The target was an acyltransferase from Gammaproteobacteria.

Target sequence: MFKFSEKTPKRDDLPLRWLATIILRVSNWKLHGDLPDERKVVICAAPHCSNWDFVNAAAIIIYYGLDVKIMMKQEAFFWPLANFFRRLGFVAIDRKAPAGAVGEATRIMQESETCWLIMTPEGTRKRVKRWKSGFLRIAHEAKVPIALLALDYQHKLFRFEGLVYPEGSIDAQLEKIMAHYDKYRLKRD

Starting minibinder sequence: MTMREAIEEIFEEAFEEIEEGYEEAKEEGDEEKIKLSEEALAMLLELRSPVMKELERDEEEERRKSQ

Predicted structure:
């Protein structure tokens, strides 16, 4: 069972939590590991293989009453449901803002008292050799840690696997973070 | 409002938004948005069936407890 800290953003909506409970029961996805003990954190979620990853992640967020912001892929599975998710309390980062997605996300992180921002650094559901570095640039500019969230399809677990703090070159740190996820990439074939 | 009705309303709101997006995409001739709307609809229908079945099971269990 996950331990919540006073730093964890939270919300509550009973019909949504019941729906989320049912979704998790039918999908068999579970959350594993300790939630970040941070008011502000960039959550790096990978590997991202399916639009269903968002559905299961949303269900976990709602089930635990978490108040998180998600960087939405405007051209993908968010578009026809963007207003629906916004009414449910999910906050999207506008990729078309004047400062761009990185600048807008950094601004929101800096202006908020609490903010958990979930990002999928692969940019696509396809297997890629190099991730986009936006999540790292946001964390570096906002001076917040990165939480490693692994999607383990073999066991159907969202695994929190620790915190990484912005330091050194973005390229070197990105390479280390990608290496952390190597054991999960082979399942995607 | 019952829990079933609340959950059905959540699904209905999602279906309505997909339909609106689909019609907008068709009017614009935007083939990529049309495909996204069709994918969203297919996923929502695929999700709804097992959710409503599991909800029916929960309702049956609650009826037994209230006897």
């Amino acid at each position: 069972m996950f331990k919540f800290s006073e730093k964890t953003p939270k919300r509550d909506d009973l019909p949504l939590r019941w729906l989320a409970t049912i979704i998790l029961r039918v999908s068999n996805w579970k959350l594993h590991g300790d939630l970040p003990d941070e008011r502000k954190v960039v959550i790096c979620a990978a590997p991202h293989c399916s639009n269903w990853d968002f559905v299961n992640a949303a269900a976990i967020i709602i089930y635990y009453g978490l108040d998180v912001k998600i960087m939405m892929k405007q051209e993908a599975f968010f578009w026809p449901l963007a207003n629906f998710f916004r009414r449910l309390g999910f906050v999207a980062i506008d990729r078309k803002a004047p400062a761009g997605a990185v600048g807008e996300a950094t601004r929101i992180m800096q202006e908020s008292e609490t903010c958990w921002l979930i990002m999928t650094p692969e940019g696509t559901r396809k297997r890629v050799k190099r991730w986009k570095s936006g999540f790292l640039r946001i964390a570096h500019e906002a001076k917040v840690p990165i939480a490693l969230l692994a999607l383990d399809y073999q066991h159907k677990l969202f695994r929190f696997e620790g915190l990484v703090y912005p330091e050194g070159s973005i390229d070197a740190q990105l390479e280390k973070i990608m290496a952390h996820y190597d054991k999960y990439r082979l399942k995607r074939d | 409002m019952t829990m079933r009705e609340a959950i059905e309303e959540i699904f209905e709101e999602a279906f309505e938004e997909i339909e609106e997006g689909y019609e907008e995409a068709k009017e614009e001739g935007d083939e990529e948005k049309i495909k996204l709307s069709e994918e969203a609809l297919a996923m929502l229908l695929e999700l709804r069936s097992p959710v409503m079945k599991e909800l029916e099971r929960d309702e049956e269990e609650e009826r037994r407890k209230s006897q």

Every structure and binding outcome here was computed, and nothing was measured.

## Candidate 1

The binder substitutions E17->I and L55->F were predicted to impair binding relative to the starting design, which remained the parent. F55 added target W18 to the leucine's contact with target I22. I17 stayed against target N83 and F84, but lost the glutamate's hydrogen bonds to their backbone, its salt bridge to R87 and its contacts with P80 and L81. Those losses probably outweighed the new aromatic contact.

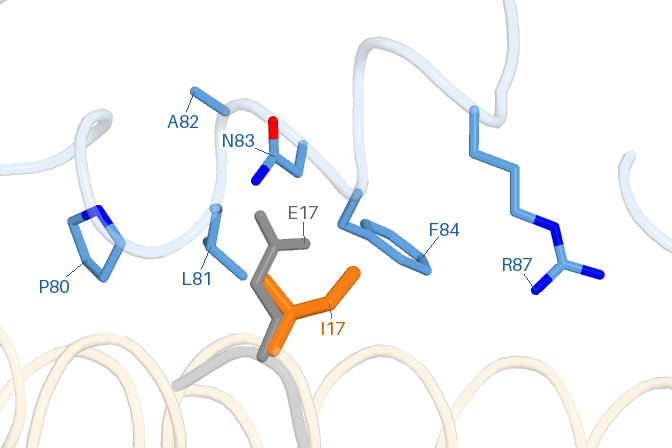
E17->I beside target P80 to F84 and R87, with the old side chain gray, the new one orange and target residues blue. Only one of the repeated predictions is pictured each time, with dashes for its possible hydrogen bonds; a bond that most other predictions lack is treated as absent in the text.

## Candidate 2

Predicted binding was far weaker with I7->F, K33->M and L36->I, and none was kept. In the parent, these positions touched target L19, W79 and A76, respectively. The candidate could not be placed reliably on the target, so crowding by the larger F7 was only one possible cause.

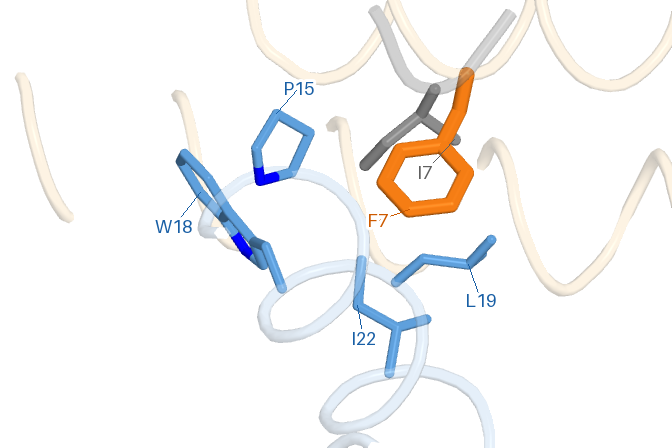
I7->F, overlaid on the parent's pose, near target P15, W18, L19 and I22.

## Candidate 3

Y22->L with L55->K was predicted to impair binding severely, and the parent stood. Binder Y22 had made no consistent target contact, while L55 had rested against target I22. No dependable complex emerged. Lysine may have suited that nonpolar neighbor poorly, or losing the tyrosine may have unsettled the binder itself.

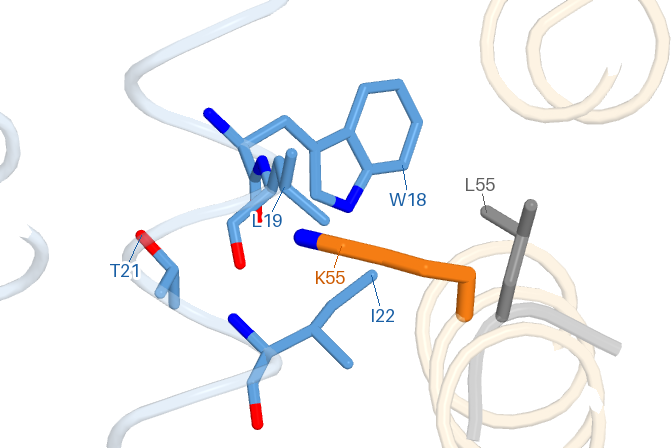
L55->K, superimposed on the parent's pose, with target W18, L19, T21 and I22.

## Candidate 4

Combining M3->W and L47->D made predicted binding much weaker, so both were dropped. Binder M3 had lain against target W18, and L47 against target I23 and W52. The new binding mode was uncertain. Burying a carboxylate among nonpolar side chains is costly, which made D47 a plausible cause, although W3 could have contributed.

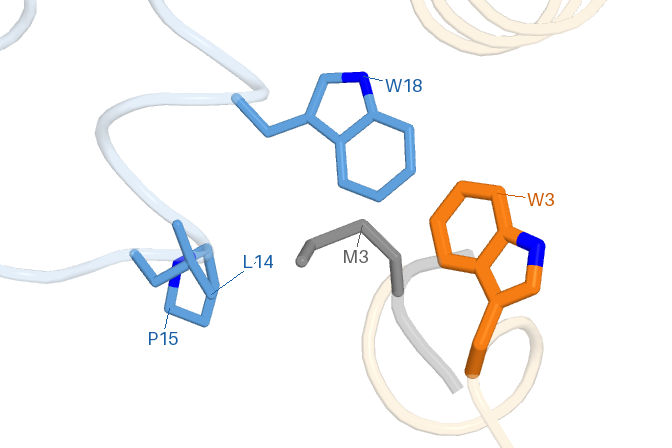
M3->W, laid onto the parent's pose, beside target L14, P15 and W18.

## Candidate 5

With E54->L, L55->E and D58->I, predicted binding fell far below that of the parent, which was retained. Binder E54 and D58 had formed salt bridges with target R25, and E54 and L55 had touched target I22. The substitutions removed those acids and put a new one at a hydrophobic contact. This probably mismatched the surface, but there was no trustworthy pose to confirm it.

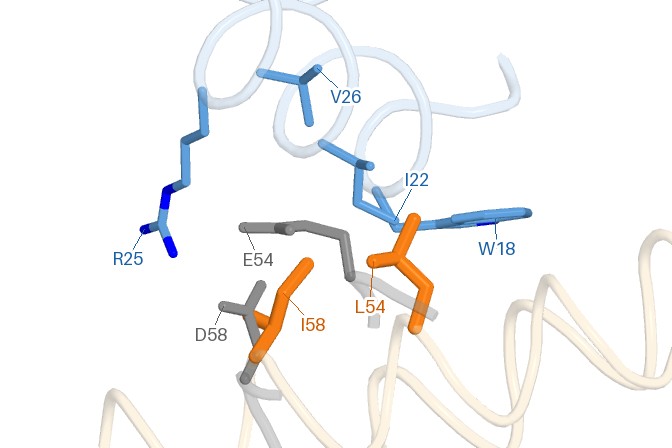
E54->L and D58->I with target W18, I22, R25 and V26.

## Candidate 6

A14->M and A40->W were predicted to improve binding, and this candidate became the parent. M14 kept the alanine's contact with target F84 and also reached L81. Binder A40 had only grazed target P80, whereas W40 lay against F77, P80, L81 and F85. The larger side chains apparently covered a hydrophobic patch that the alanines had left underused, though their separate shares were unknown.

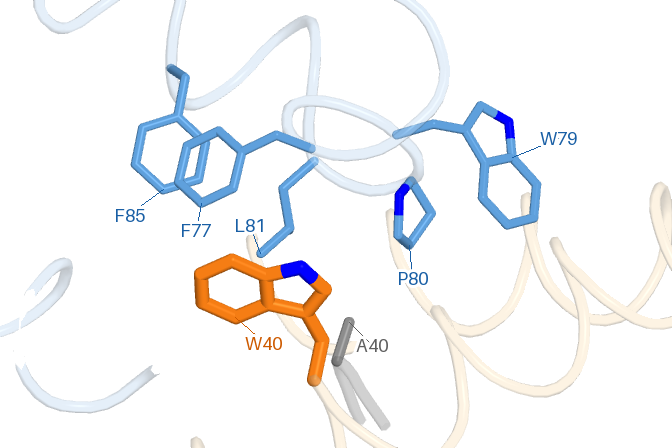
A40->W among target F77, W79, P80, L81 and F85.

## Candidate 7

M14->I, E17->F and K33->F together weakened predicted binding sharply and were discarded. Binder M14 had touched target L81 and F84, K33 had touched target W79, and E17 had hydrogen-bonded to target N83 and F84. The candidate's placement was unreliable. Phenylalanine, like the isoleucine in candidate 1, cannot make those hydrogen bonds, which again suggested a need for a polar group at position 17.

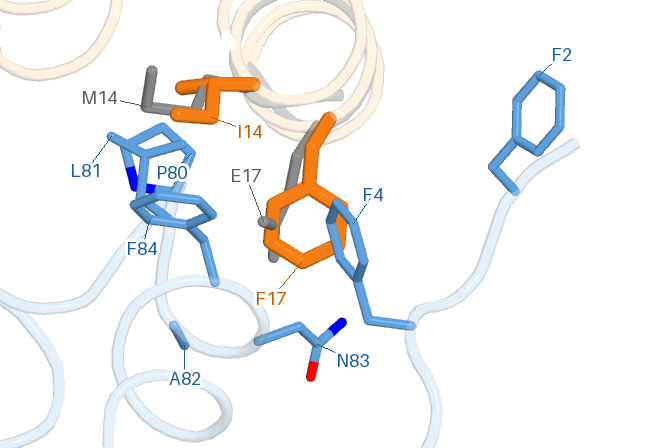
E17->F and M14->I, overlaid on the parent's pose, near target F2, F4 and P80 to F84.

## Candidate 8

G21->A and L47->I left predicted binding about the same, so the parent stayed. A21 settled against target W79 and P80, which the glycine had scarcely reached. I47 kept target W52 but exchanged I23 for V55, and binder E46 lost its contact with W52. The gains and losses may have cancelled, or each may have mattered little.

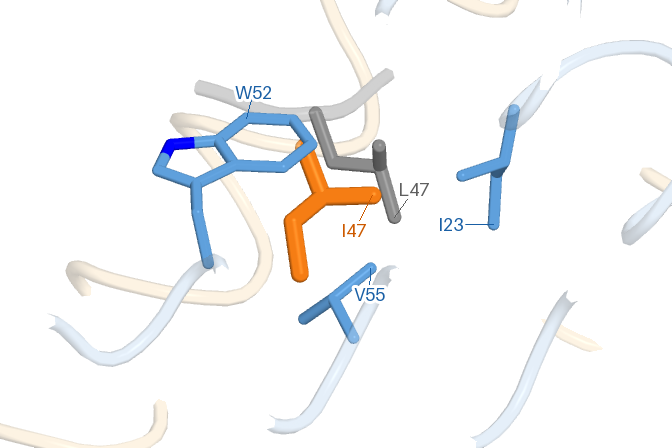
L47->I beside target I23, W52 and V55.

## Candidate 9

When G21->A was paired with D58->L, predicted binding was stronger, and both were carried forward. A21 again met target W79 and P80. L58 traded the salt bridge with target R25 for packing against I22 and R25, plausibly extending the nonpolar interface. Binder L36 also gained target F77 and P80, while E17 lost P80. Neither substitution was tested alone, so the credit could not be divided.

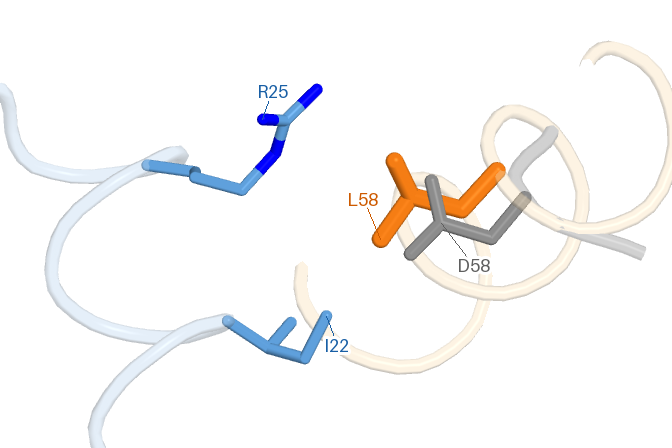
D58->L next to target I22 and R25.

## Candidate 10

A25->M, M43->A and E46->I made no clear difference to predicted binding and were not adopted. Binder A25 had brushed target W79, M43 had touched target N51 and W52, and E46 had also touched W52. None of the replacements held a steady contact. The old contacts may have been dispensable, or a new salt bridge from binder E61 to target R25 may have compensated.

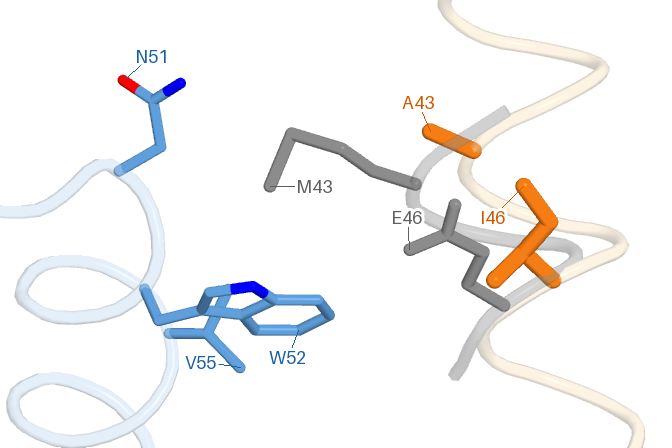
M43->A and E46->I with target N51, W52 and V55.

## Candidate 11

The pair E13->S and E54->A was predicted to impair binding, leaving the parent in place. S13 lost the salt bridge to target R87. A54 lost the one to target R25 and only skimmed I22 and V26, which the glutamate had covered. Binder I10 also lost target F84. The shorter side chains gave up both charge pairing and packing, and either loss could have explained the result.

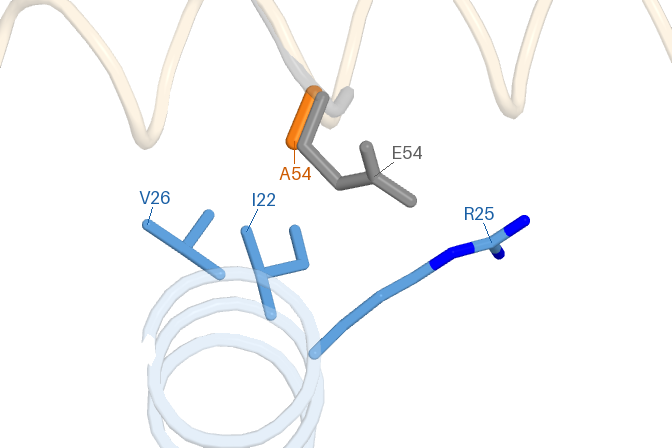
E54->A beside target I22, R25 and V26.

## Candidate 12

A6->G, E9->A and L36->N gave stronger predicted binding, and all three entered the parent. N36 kept the leucine's contacts with target F77 and P80 and added a hydrogen bond to the backbone of A76. Nearby, binder E32 gained target A76 and binder S37 gained target P80. G6 had less contact with target P15 and W18 than the alanine, and position 9 had no steady contact either way. The asparagine's amide was therefore the likeliest contributor, though it was not isolated.

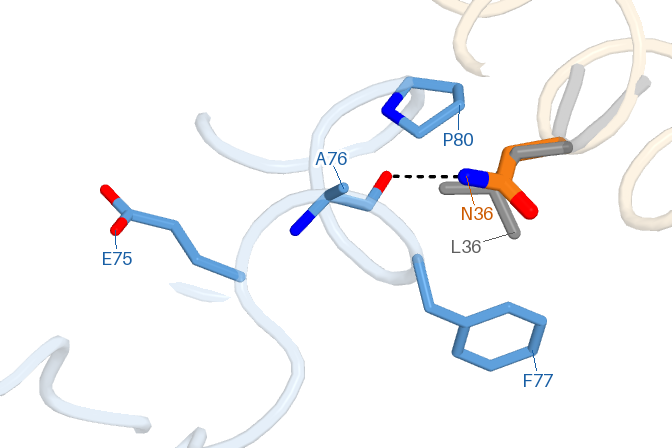
L36->N with target E75, A76, F77 and P80.

## Candidate 13

After A25->V and S37->F, predicted binding was far weaker, and neither was kept. V25 lost the alanine's contact with target W79, while F37 touched W79 as well as the serine's partner, P80. Binder E17 lost its hydrogen bond to the target F84 backbone, and binder A21 lost target P80. The bulky ring may have shifted the fit, but other contacts formed, including a salt bridge from binder E39 to target R125, so the size of the drop was not well explained.

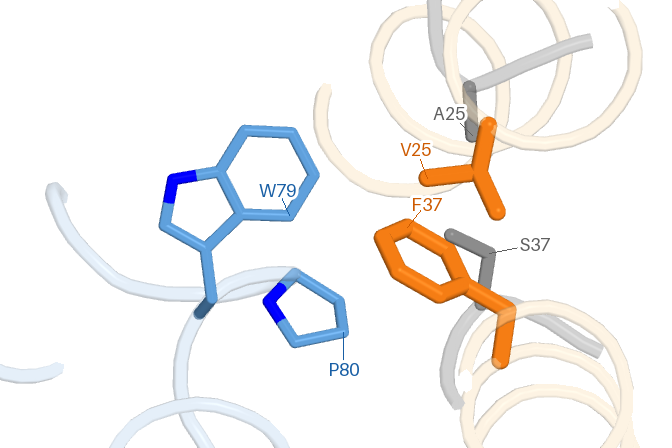
S37->F and A25->V beside target W79 and P80.

## Candidate 14

M3->K, E13->F and A21->E were predicted to impair binding greatly, and the parent was unchanged. K3 still touched target W18, F13 kept target F84 but lost the R87 salt bridge, and E21 still met target W79 and P80. Binder E17 lost a hydrogen bond to the target A82 backbone. These modest changes did not account for so large a fall, although placing charges against nonpolar surface may have been costly.

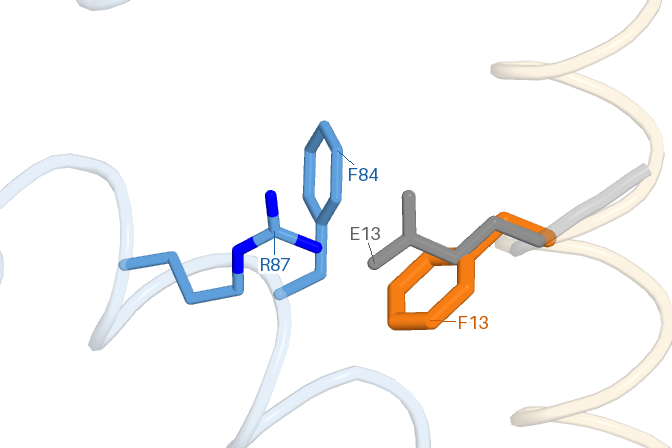
E13->F near target F84 and R87.

## Candidate 15

With E13->K and P50->K, predicted binding was essentially unchanged, and the parent was kept. K13 gave up the glutamate's contact with target F84 and its salt bridge to R87, while K50, like the proline, hardly reached target V26. Tolerance of this charge reversal suggested that the R87 bridge was dispensable, and that the losses in candidates 11 and 14 owed more to their other substitutions.

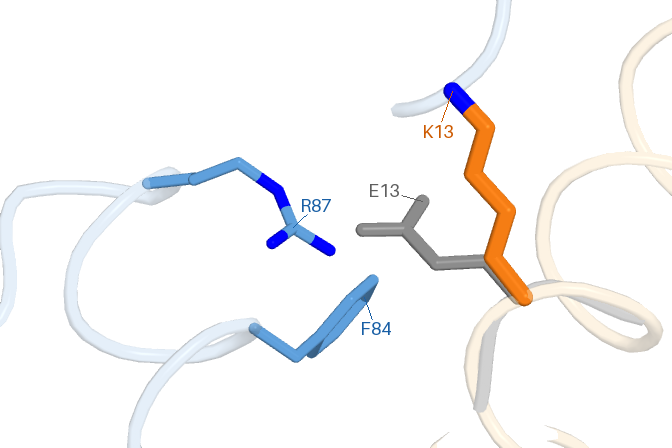
E13->K near target F84 and R87.

## Final design

Candidate 12 was the best overall, with predicted binding far stronger than at the start. It carried A6->G, E9->A, A14->M, G21->A, L36->N, A40->W and D58->L.

Final sequence: MTMREGIEAIFEEMFEEIEEAYEEAKEEGDEEKIKNSEEWLAMLLELRSPVMKELERLEEEERRKSQ

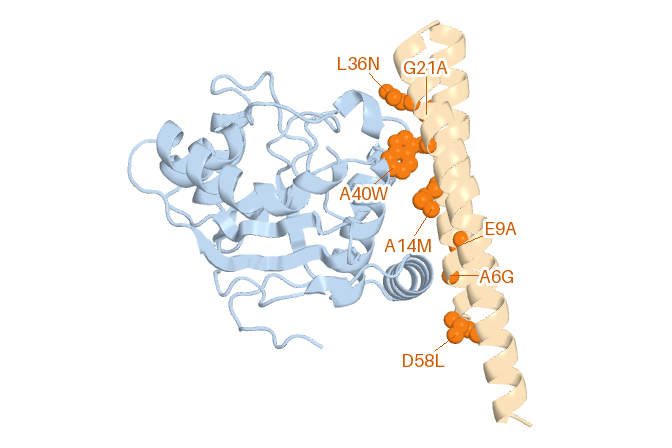
The whole final complex, with the target pale blue, the binder pale orange and side chains that differ from the start as orange spheres.

## What the predictions favored

The predictions favored nonpolar cover for the target stretch from F77 to F85, with large side chains at binder positions 14 and 40 and a small alanine at 21. They also favored polar groups able to hydrogen-bond to the target backbone, supplied by binder E17 and N36. Along the target helix from P15 to V26, the interface rested on hydrophobic binder residues at 3, 7, 10, 11, 47, 51, 55 and 58, with E54 pairing with target R25. Binder positions 13, 43, 46 and 50 appeared more tolerant.

The changes to avoid, all inferred from combined substitutions, were hydrophobic replacements for binder E17 or K33, loss of the acid at 54, charges at 3, 21, 47 or 55, and a bulky ring at 7 or 37.